# Nanobody substitutions against a TetR family regulator

The target is a TetR family transcriptional regulator from Actinomycetes.

Target sequence: MQSESRPIGRKRNPIIEEARRRQIIDAAIETVASIGYAQASLSRIAQHAQISKSVISYHFAGKDELLEQVVKQIYDDTWAFIEARLETETTAAGRLRAYIQSNLDYLRSHRSRVLAVGDIVGSHRAADGTPRFATTTDESVITLLTDILRQGLDDGEFRDFDPQVVAVTVGQALIGALSRWAVDPTVDLTAYAIELITLFDRATRK

Starting nanobody, numbered sequentially along the chain: DVQLQESGGGLVQAGGSLRLSCAASGSTGRFIFQGWWRQAPGKEREFVARITSGGSTRLADSVKGRFTISIDSAENTLALQMNRLKPEDTAVYYCFADNFFEYWGQGTQVTVSS

This is the structural model for those sequences.
């Protein structure tokens, strides 16, 4: 571990600094989820975290960098959640079901994160007025699902079909579930997952 | 925060071979897919190759049969094996990775002399 220039007193503790960055990121997520992107100033985030605004400025160059790190953290956590469940499956059909199930389980169990990332990605603009964050989530989903479906076709698990068309369709069905749930949180995502799994199992089986 | 670092670029004669590597730091190292893009002087950045977490690959038509993309499980690094290089392959090669967010490296120069 390298030593920074020496101030009078002790060096910073990397474990404490990482914990503080995570505290700030979590506070930003909750603030955006509760009062929206436009109202989530650094001052409001600092209030939620019960720290000074200058502590936030020490760890992040500003609101733009903080929100970029929030998006990156949420996406990293989302992929880890999904991947862990895909890894337990030995068949392509199993991985397809696990993808659908884990997506709806994530929505149900991580509402604040889902709402925050949606608001940030949809609202956040660069200085020139363009969207700041890449909109690659659709392509990421299509690539992942096409890979799963192609493996199942190659292994003889599925009937013959165009794997990219089916991948797009699964992805859009999941976006549909998200859209309904975001507007109406009483939507039963457990039942929704069962229906989507049944639908695509019947659509892909021999 | 994820940082991607390319290595293995350099000068090589036409017909030769070169192997690029890309190491990721600051993450779990898990991506939905990873790959390579390149940018020749005065041209737009163009797709070269991609590999998914399941091992499926896609290559641009201009490099099919000559380039191979892989993940080196011993070093857990992304690789691009470039064979039968042509002057037209001269470019800055960028590593990229995706787990719903795109990450890009700084690029490594590949120069193919005739």
């Amino acid at each position: 571990m390298q030593s920074e220039s020496r101030p009078i007193g002790r060096k910073r503790n990397p474990i404490i600094e990482e914990a503080r960055r995570r505290q700030i990121i979590d506070a930003a997520i909750e603030t955006v989820a509760s009062i929206g992107y436009a109202q989530a100033s650094l001052s409001r985030i600092a209030q939620h975290a019960q720290i000074s605004k200058s502590v936030i400025s020490y760890h992040f160059a500003g609101k733009d960098e903080l929100l970029e790190q929030v998006v990156k953290q949420i996406y990293d956590d989302t992929w880890a959640f999904i991947e862990a469940r895909l890894e337990t499956e030995t068949t392509a059909a199993g991985r397809l079901r696990a993808y659908i199930q884990s997506n709806l389980d994530y929505l149900r169990s991580h509402r604040s994160r889902v709402l925050a990332v949606g608001d940030i990605v949809g609202s956040h603009r660069a200085a020139d007025g363009t969207p700041r964050f890449a909109t690659t989530t659709d392509e990421s989903v299509i690539t992942l699902l096409t890979d799963i479906l192609r493996q199942g076709l190659d292994d003889g698990e599925f009937r013959d079909f165009d794997p990219q068309v089916v991948a797009v369709t699964v992805g859009q069905a999941l976006i549909g579930a998200l859209s309904r749930w975001a507007v109406d949180p009483t939507v039963d995502l457990t039942a929704y997952a069962i229906e989507l799994i049944t639908l695509f199992d019947r659509a892909t089986r021999k | 925060d994820v940082q991607l670092q390319e290595s293995g670029g350099g000068l090589v004669q036409a017909g030769g071979s070169l192997r690029l590597s890309c190491a990721a730091s600051g993450s779990t190292g898990r991506f939905i897919f990873q790959g390579w893009w390149r940018q020749a002087p005065g041209k737009e950045r163009e797709f070269v190759a991609r590999i998914t977490s399941g091992g499926s690959t896609r290559l641009a038509d201009s490099v099919k049969g000559r380039f191979t993309i892989s993940i080196d499980s011993a070093e857990n690094t992304l690789a691009l094996q470039m064979n039968r290089l042509k002057p037209e392959d001269t470019a800055v090669y960028y590593c990229f990775a995706d787990n719903f967010f795109e990450y890009w490296g700084q690029g490594t120069q590949v120069t193919v002399s005739s």

All structures and outcomes here are computed rather than measured, and real binding may differ.

## Step 1: Y103->L

Q: What does Y103->L do in the binder's CDR3?

A: Predicted binding is far weaker, so the starting sequence remains the working design. Y103 rests against target K72, whereas the leucine variant cannot be placed reliably. Leucine may be a poor substitute for a broad, polar-tipped ring beside this lysine.

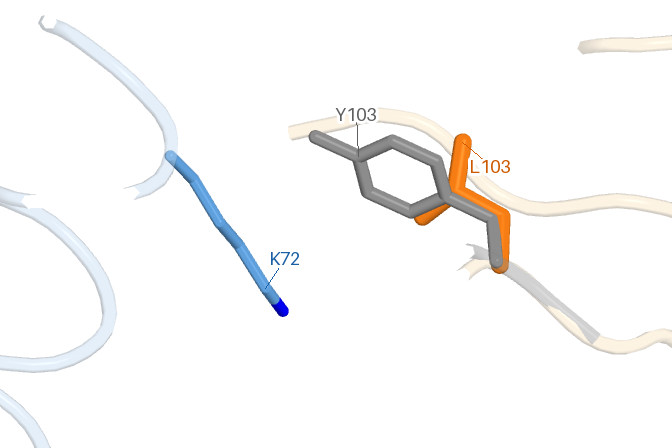
Y103->L overlaid on the earlier pose near target K72, with the old side chain gray, the new one orange and target residues blue. The close-ups each come from a single predicted structure, whose polar contacts are dashed; a bond that most other predictions lack is treated as absent in the text.

## Step 2: F31->I + F100->V

Q: How does F31->I + F100->V, in CDR1 and CDR3, fare?

A: It underperforms badly in silico and is dropped. Binder F31 only grazes target W79, but F100 lies against target Y75, W79, S140 and V141, and its backbone hydrogen-bonds to T136. With both rings replaced by branched side chains, no dependable pose emerges, and either change could be responsible.

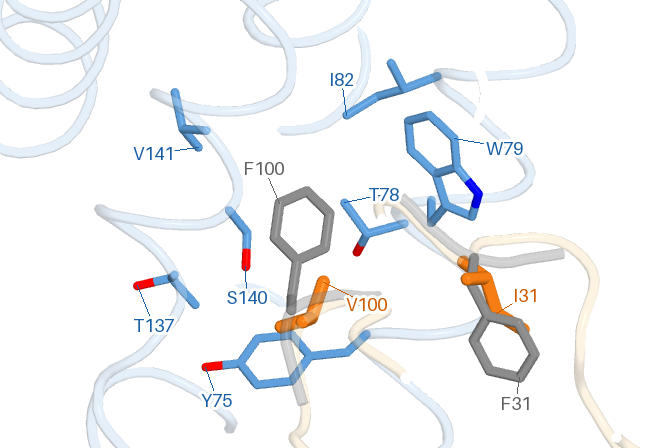
F31->I + F100->V overlaid on the earlier pose, with target Y75, W79, S140 and V141.

## Step 3: F33->V + S53->R

Q: What follows from F33->V + S53->R, in CDR1 and CDR2?

A: Predicted affinity increases, and this becomes the working design. Binder V33 keeps the phenylalanine's contact with target T143. Where S53 only brushed target W79 and L144, R53 leans on W79 and forms salt bridges with E83 and E87. Binder R30 gives up its salt bridge to target E83 but gains backbone hydrogen bonds to W79 and E83. Charge pairing may help, though neither substitution is tested alone.

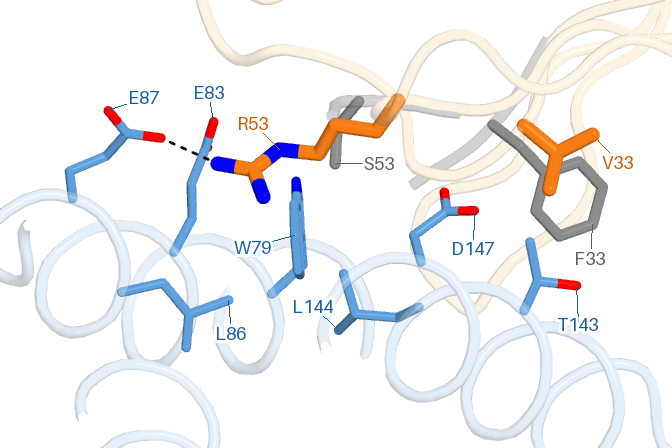
F33->V + S53->R with target W79, E83, E87 and T143.

## Step 4: R53->K + F100->Q

Q: Does R53->K + F100->Q change the prediction?

A: Predicted binding is about the same, and the working design stays. Binder K53 preserves the salt bridges to target E83 and E87 but leaves W79. F100 touches target Y75, T78, W79, I82 and S140, while Q100 meets Y75, D138 and V141. Binder R30 loses its backbone hydrogen bonds and its bridge to target E87. A ring at position 100 appears dispensable here.

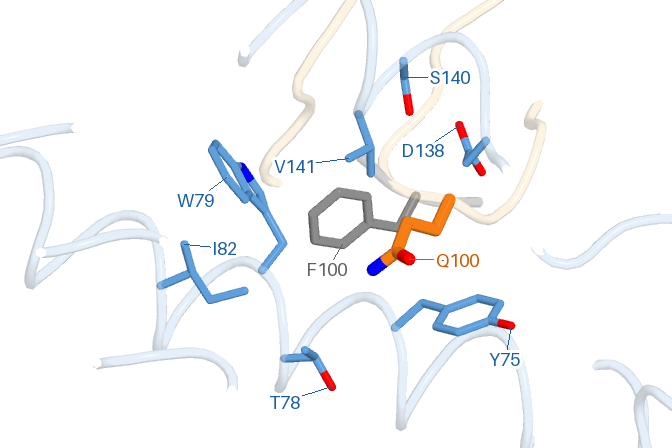
F100->Q with target Y75, W79, D138 and V141.

## Step 5: F100->G

Q: What happens with F100->G in CDR3?

A: By the model, the variant is far less likely to bind, and it is discarded. Glycine removes the side chain lying against target Y75, W79 and their neighbors, and the pose becomes uncertain. Since glutamine is tolerated in step 4, the cause may be a looser loop or the absence of any side chain.

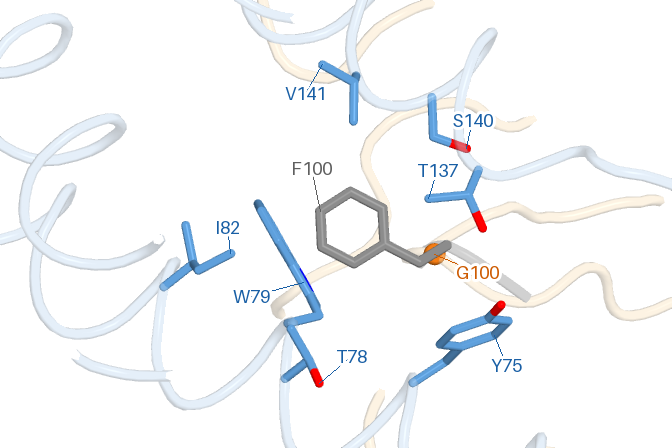
F100->G overlaid on the earlier pose, with target Y75, T78, W79 and I82.

## Step 6: D98->E + Y103->G

Q: How does the CDR3 pair D98->E + Y103->G perform?

A: Predicted affinity decreases sharply, so neither substitution is kept. In the working design, binder D98 hydrogen-bonds to target S140, and Y103 touches target K72 and hydrogen-bonds to D76. The variant has no trustworthy pose. Glycine can supply neither tyrosine interaction, making it the likelier cause.

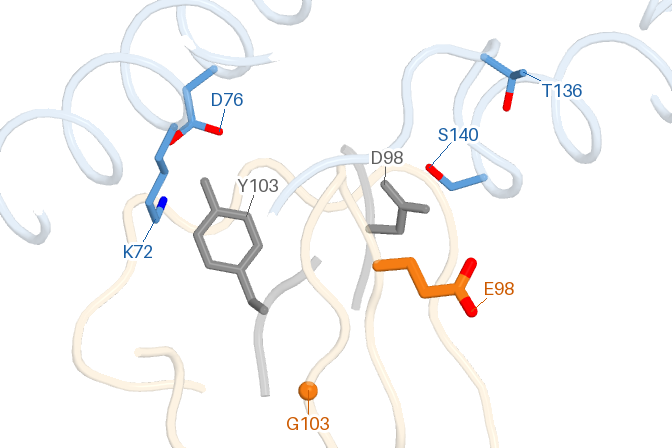
D98->E + Y103->G with target K72, D76 and S140.

## Step 7: D98->Q + N99->W

Q: What comes of D98->Q + N99->W in CDR3?

A: The pair falls far behind in silico and is set aside. Binder D98 hydrogen-bonds to target S140, while N99 both touches and hydrogen-bonds to target W79. The model cannot settle on a pose for the variant. Tryptophan's bulk or the lost charge could be at fault.

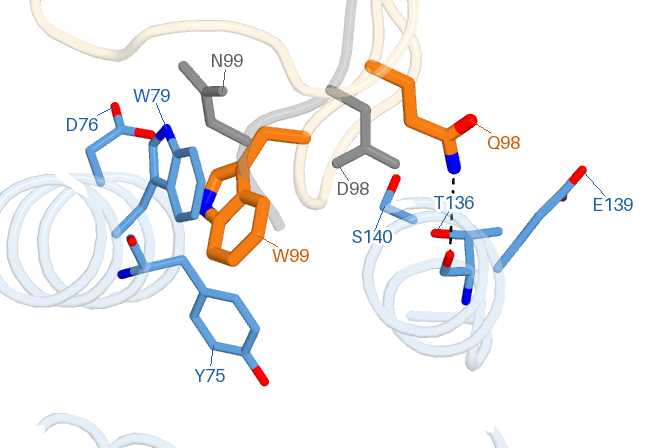
D98->Q + N99->W with target D76, W79 and S140.

## Step 8: Y103->E

Q: What is the effect of Y103->E in CDR3?

A: Predicted binding is weaker, and tyrosine stays. Binder E103 forms a salt bridge with target K72 but loses the tyrosine's packing there and its hydrogen bond to target D76. The charge pair apparently does not repay those losses, and a carboxylate may sit poorly near acidic D76.

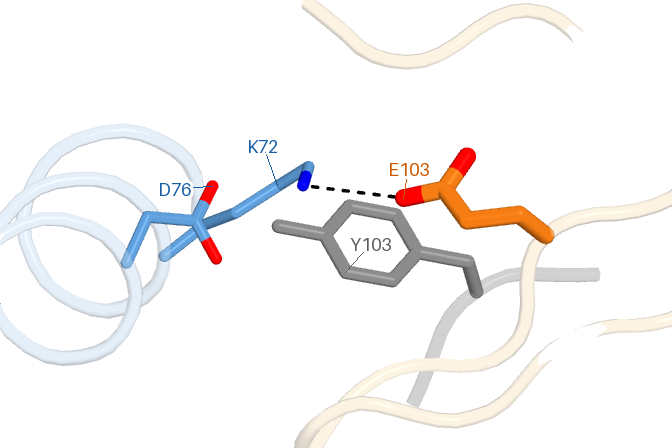
Y103->E with target K72 and D76.

## Step 9: G29->F + I32->Y + D98->I + Y103->F

Q: Where does G29->F + I32->Y + D98->I + Y103->F leave the design?

A: It is much less likely to bind, by the model, and is not retained. In CDR1, G29 skims target E83, while I32 nestles among target W79, S140, T143 and L144, where tyrosine may be too large. The CDR3 changes remove the groups that hydrogen-bond to target S140 and D76. No reliable pose remains to tell these effects apart.

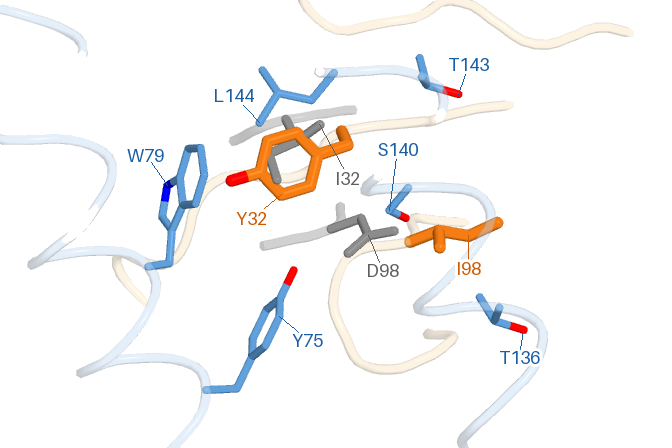
I32->Y + D98->I with target W79, S140, T143 and L144.

## Step 10: F101->S + Y103->F

Q: How does CDR3 respond to F101->S + Y103->F?

A: Predicted affinity drops steeply, leaving the working design unchanged. Binder F101 covers target V71, K72 and Y75, a surface serine is probably too small to span. F103 also lacks the hydroxyl for bonding to target D76. The pose is uncertain, and both losses may matter.

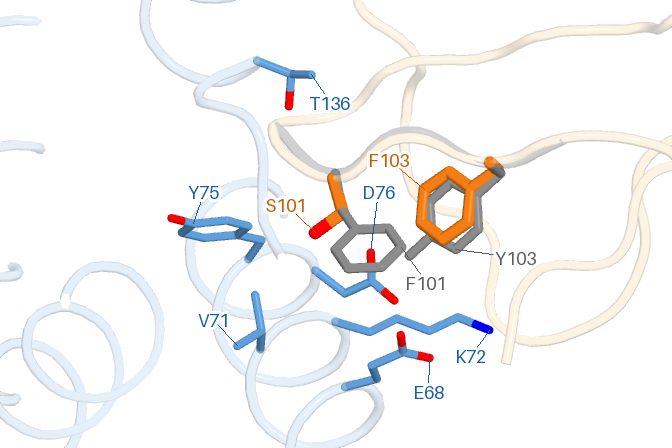
F101->S + Y103->F overlaid on the earlier pose, with target V71, K72, Y75 and D76.

## Step 11: D98->E

Q: What does D98->E do by itself?

A: Predicted affinity is essentially unchanged, and aspartate stays. The longer E98 keeps the hydrogen bond to target S140 and also reaches T136, while binder N99 gains a backbone hydrogen bond to target S140. Either acid seems to fit, which points to Y103->G as the problem in step 6.

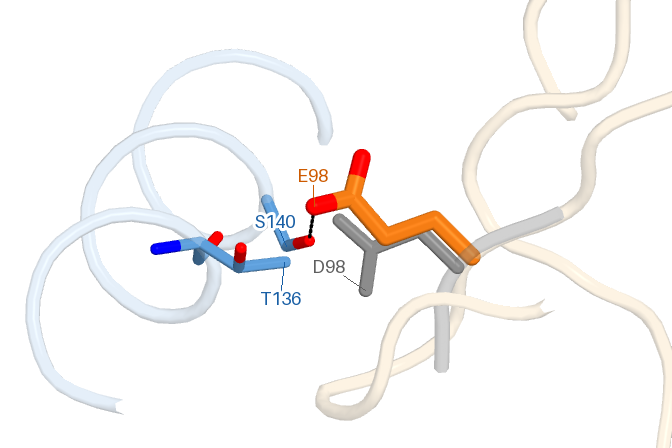
D98->E with target T136 and S140.

## Step 12: R30->K + F101->Q + E102->Q + Y103->L

Q: What results from R30->K + F101->Q + E102->Q + Y103->L?

A: Modelled binding is much weaker, and the set is dropped. Binder R30, in CDR1, has a salt bridge to target E87. In CDR3, F101 and Y103 meet target K72, and E102 touches T136. The variant's placement is unreliable. Y103->L, costly alone in step 1, could suffice to explain this.

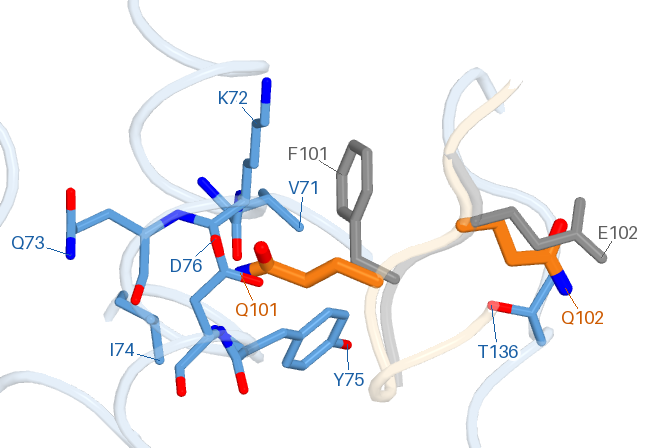
F101->Q + E102->Q overlaid on the earlier pose, with target V71, K72, Y75 and T136.

## Step 13: N99->L

Q: How does N99->L fare in CDR3?

A: It underperforms heavily in silico, so asparagine stays. Leucine is similar in size but cannot reproduce the amide's hydrogen bond to target W79, and no convincing pose is found. This position seems to need polarity, even beside an aromatic target residue.

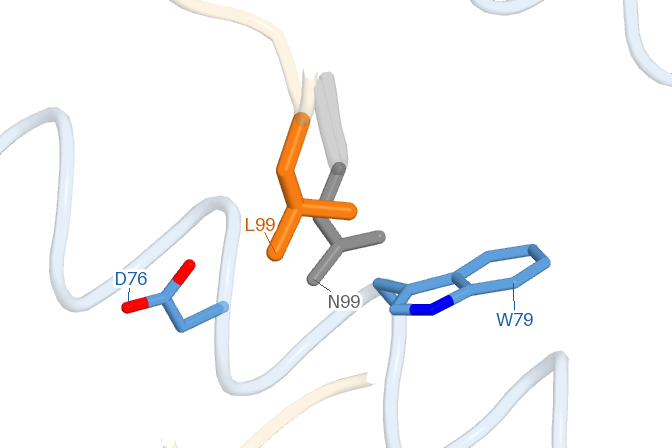
N99->L with target D76 and W79.

## Step 14: I32->V + D98->M + F101->N + Y103->F

Q: What does the model make of I32->V + D98->M + F101->N + Y103->F?

A: Predicted affinity decreases greatly, and nothing is carried forward. Valine shortens the binder side chain between target W79 and L144, and asparagine removes the ring against target V71 and Y75. M98 and F103 lack the groups that bonded to target S140 and D76. With the pose in doubt, no single cause stands out.

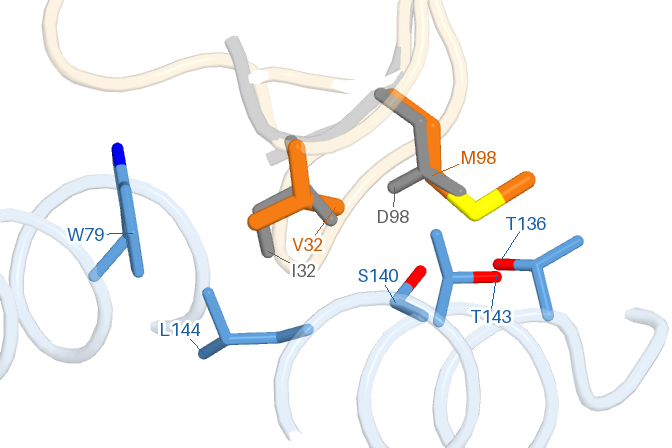
I32->V + D98->M overlaid on the earlier pose, with target W79, S140 and L144.

## Step 15: G29->W + N99->Y + F101->S + Y103->L

Q: What is the outcome of G29->W + N99->Y + F101->S + Y103->L?

A: The model rates it far less likely to bind, and the working design stands. Large rings replace binder G29, near target E83, and N99, against target W79, while the rings beside target K72 disappear. No dependable pose results. Y103->L is again present, so little can be inferred about the others.

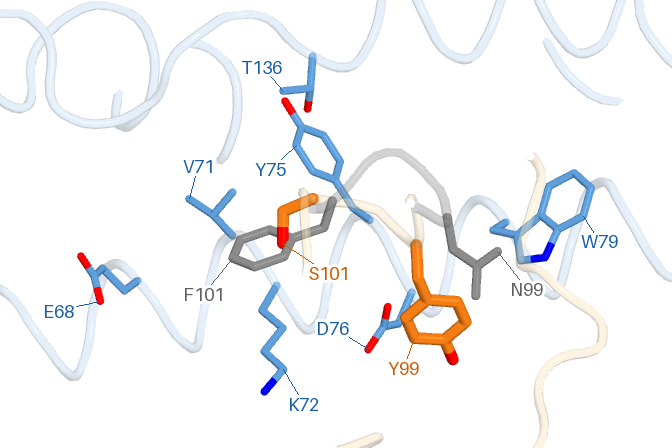
N99->Y + F101->S overlaid on the earlier pose, with target V71, K72, Y75 and W79.

## Step 16: G54->I

Q: What does G54->I do in CDR2?

A: Predicted binding is stronger, and this becomes the working design. Binder G54 offered a backbone hydrogen bond to target D147, whereas I54 settles against target L144 and I148. Covering this nonpolar helical surface probably explains the gain. Binder R30 also regains its salt bridge to target E83.

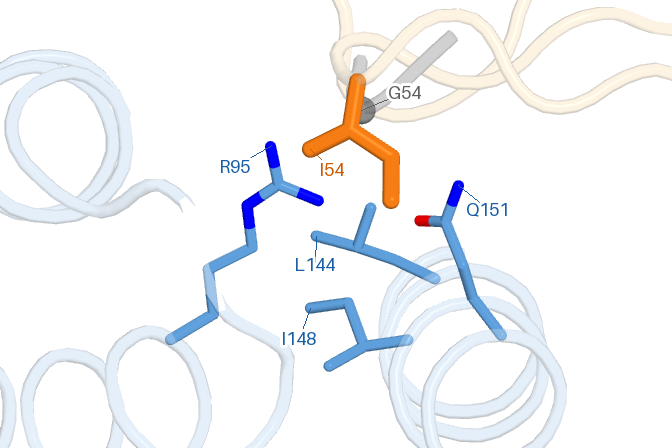
G54->I with the old binder overlaid on the new pose, beside target R95, L144, I148 and Q151.

## Step 17: R53->S + S56->A + F100->S + E102->Q

Q: How does R53->S + S56->A + F100->S + E102->Q, in CDR2 and CDR3, compare?

A: It outperforms the working design in silico and replaces it. Binder S53 keeps contact with target W79 but loses the salt bridge to E83. A56 still touches target D147, without serine's hydrogen bond. S100 retains target Y75 but leaves V141, and neither residue at binder position 102 makes a steady contact. Binder D1 gains a salt bridge to target R21 while approaching the like-charged E18. These contacts do not readily explain the gain, and no substitution can be credited alone.

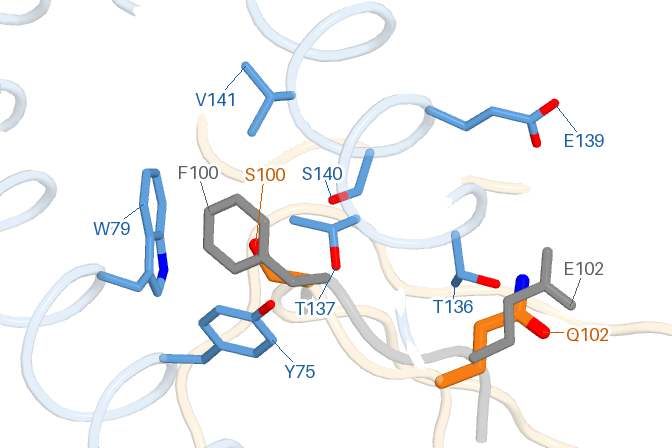
F100->S + E102->Q with target Y75, W79, T136 and V141.

## The final design

The step 17 design is the best overall, with far stronger predicted binding than the start and a confidently modelled interface. It carries F33->V + G54->I + S56->A + F100->S + E102->Q, with position 53 back to serine.

Final sequence: DVQLQESGGGLVQAGGSLRLSCAASGSTGRFIVQGWWRQAPGKEREFVARITSIGATRLADSVKGRFTISIDSAENTLALQMNRLKPEDTAVYYCFADNSFQYWGQGTQVTVSS

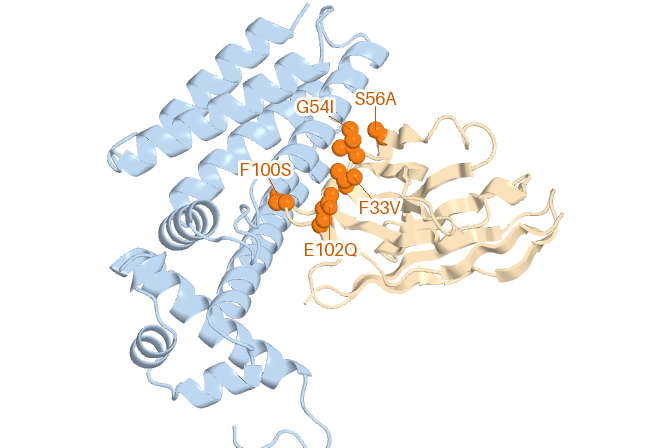
The final complex, with the target pale blue, the binder pale orange and side chains that differ from the start as orange spheres.

## What this target wants

The predictions favor nonpolar side chains against the target's helices: binder I32 at W79 and L144, V33 at T143, and I54 at L144 and I148. They retain binder R30 opposite target E83 and E87, and R50 and T52 at target D147.

In CDR3, they favor an acid at 98 for target S140, asparagine at 99 for D76 and W79, and tyrosine at 103 for K72. Binder F101, also against target K72, looks worth keeping, though it is only changed in combinations. Positions 53 and 100 accept serine in the final combination, so neither demands a large side chain.

The predictions disfavor glycine at binder position 100, leucine at 99, and leucine, glutamate or probably glycine at 103.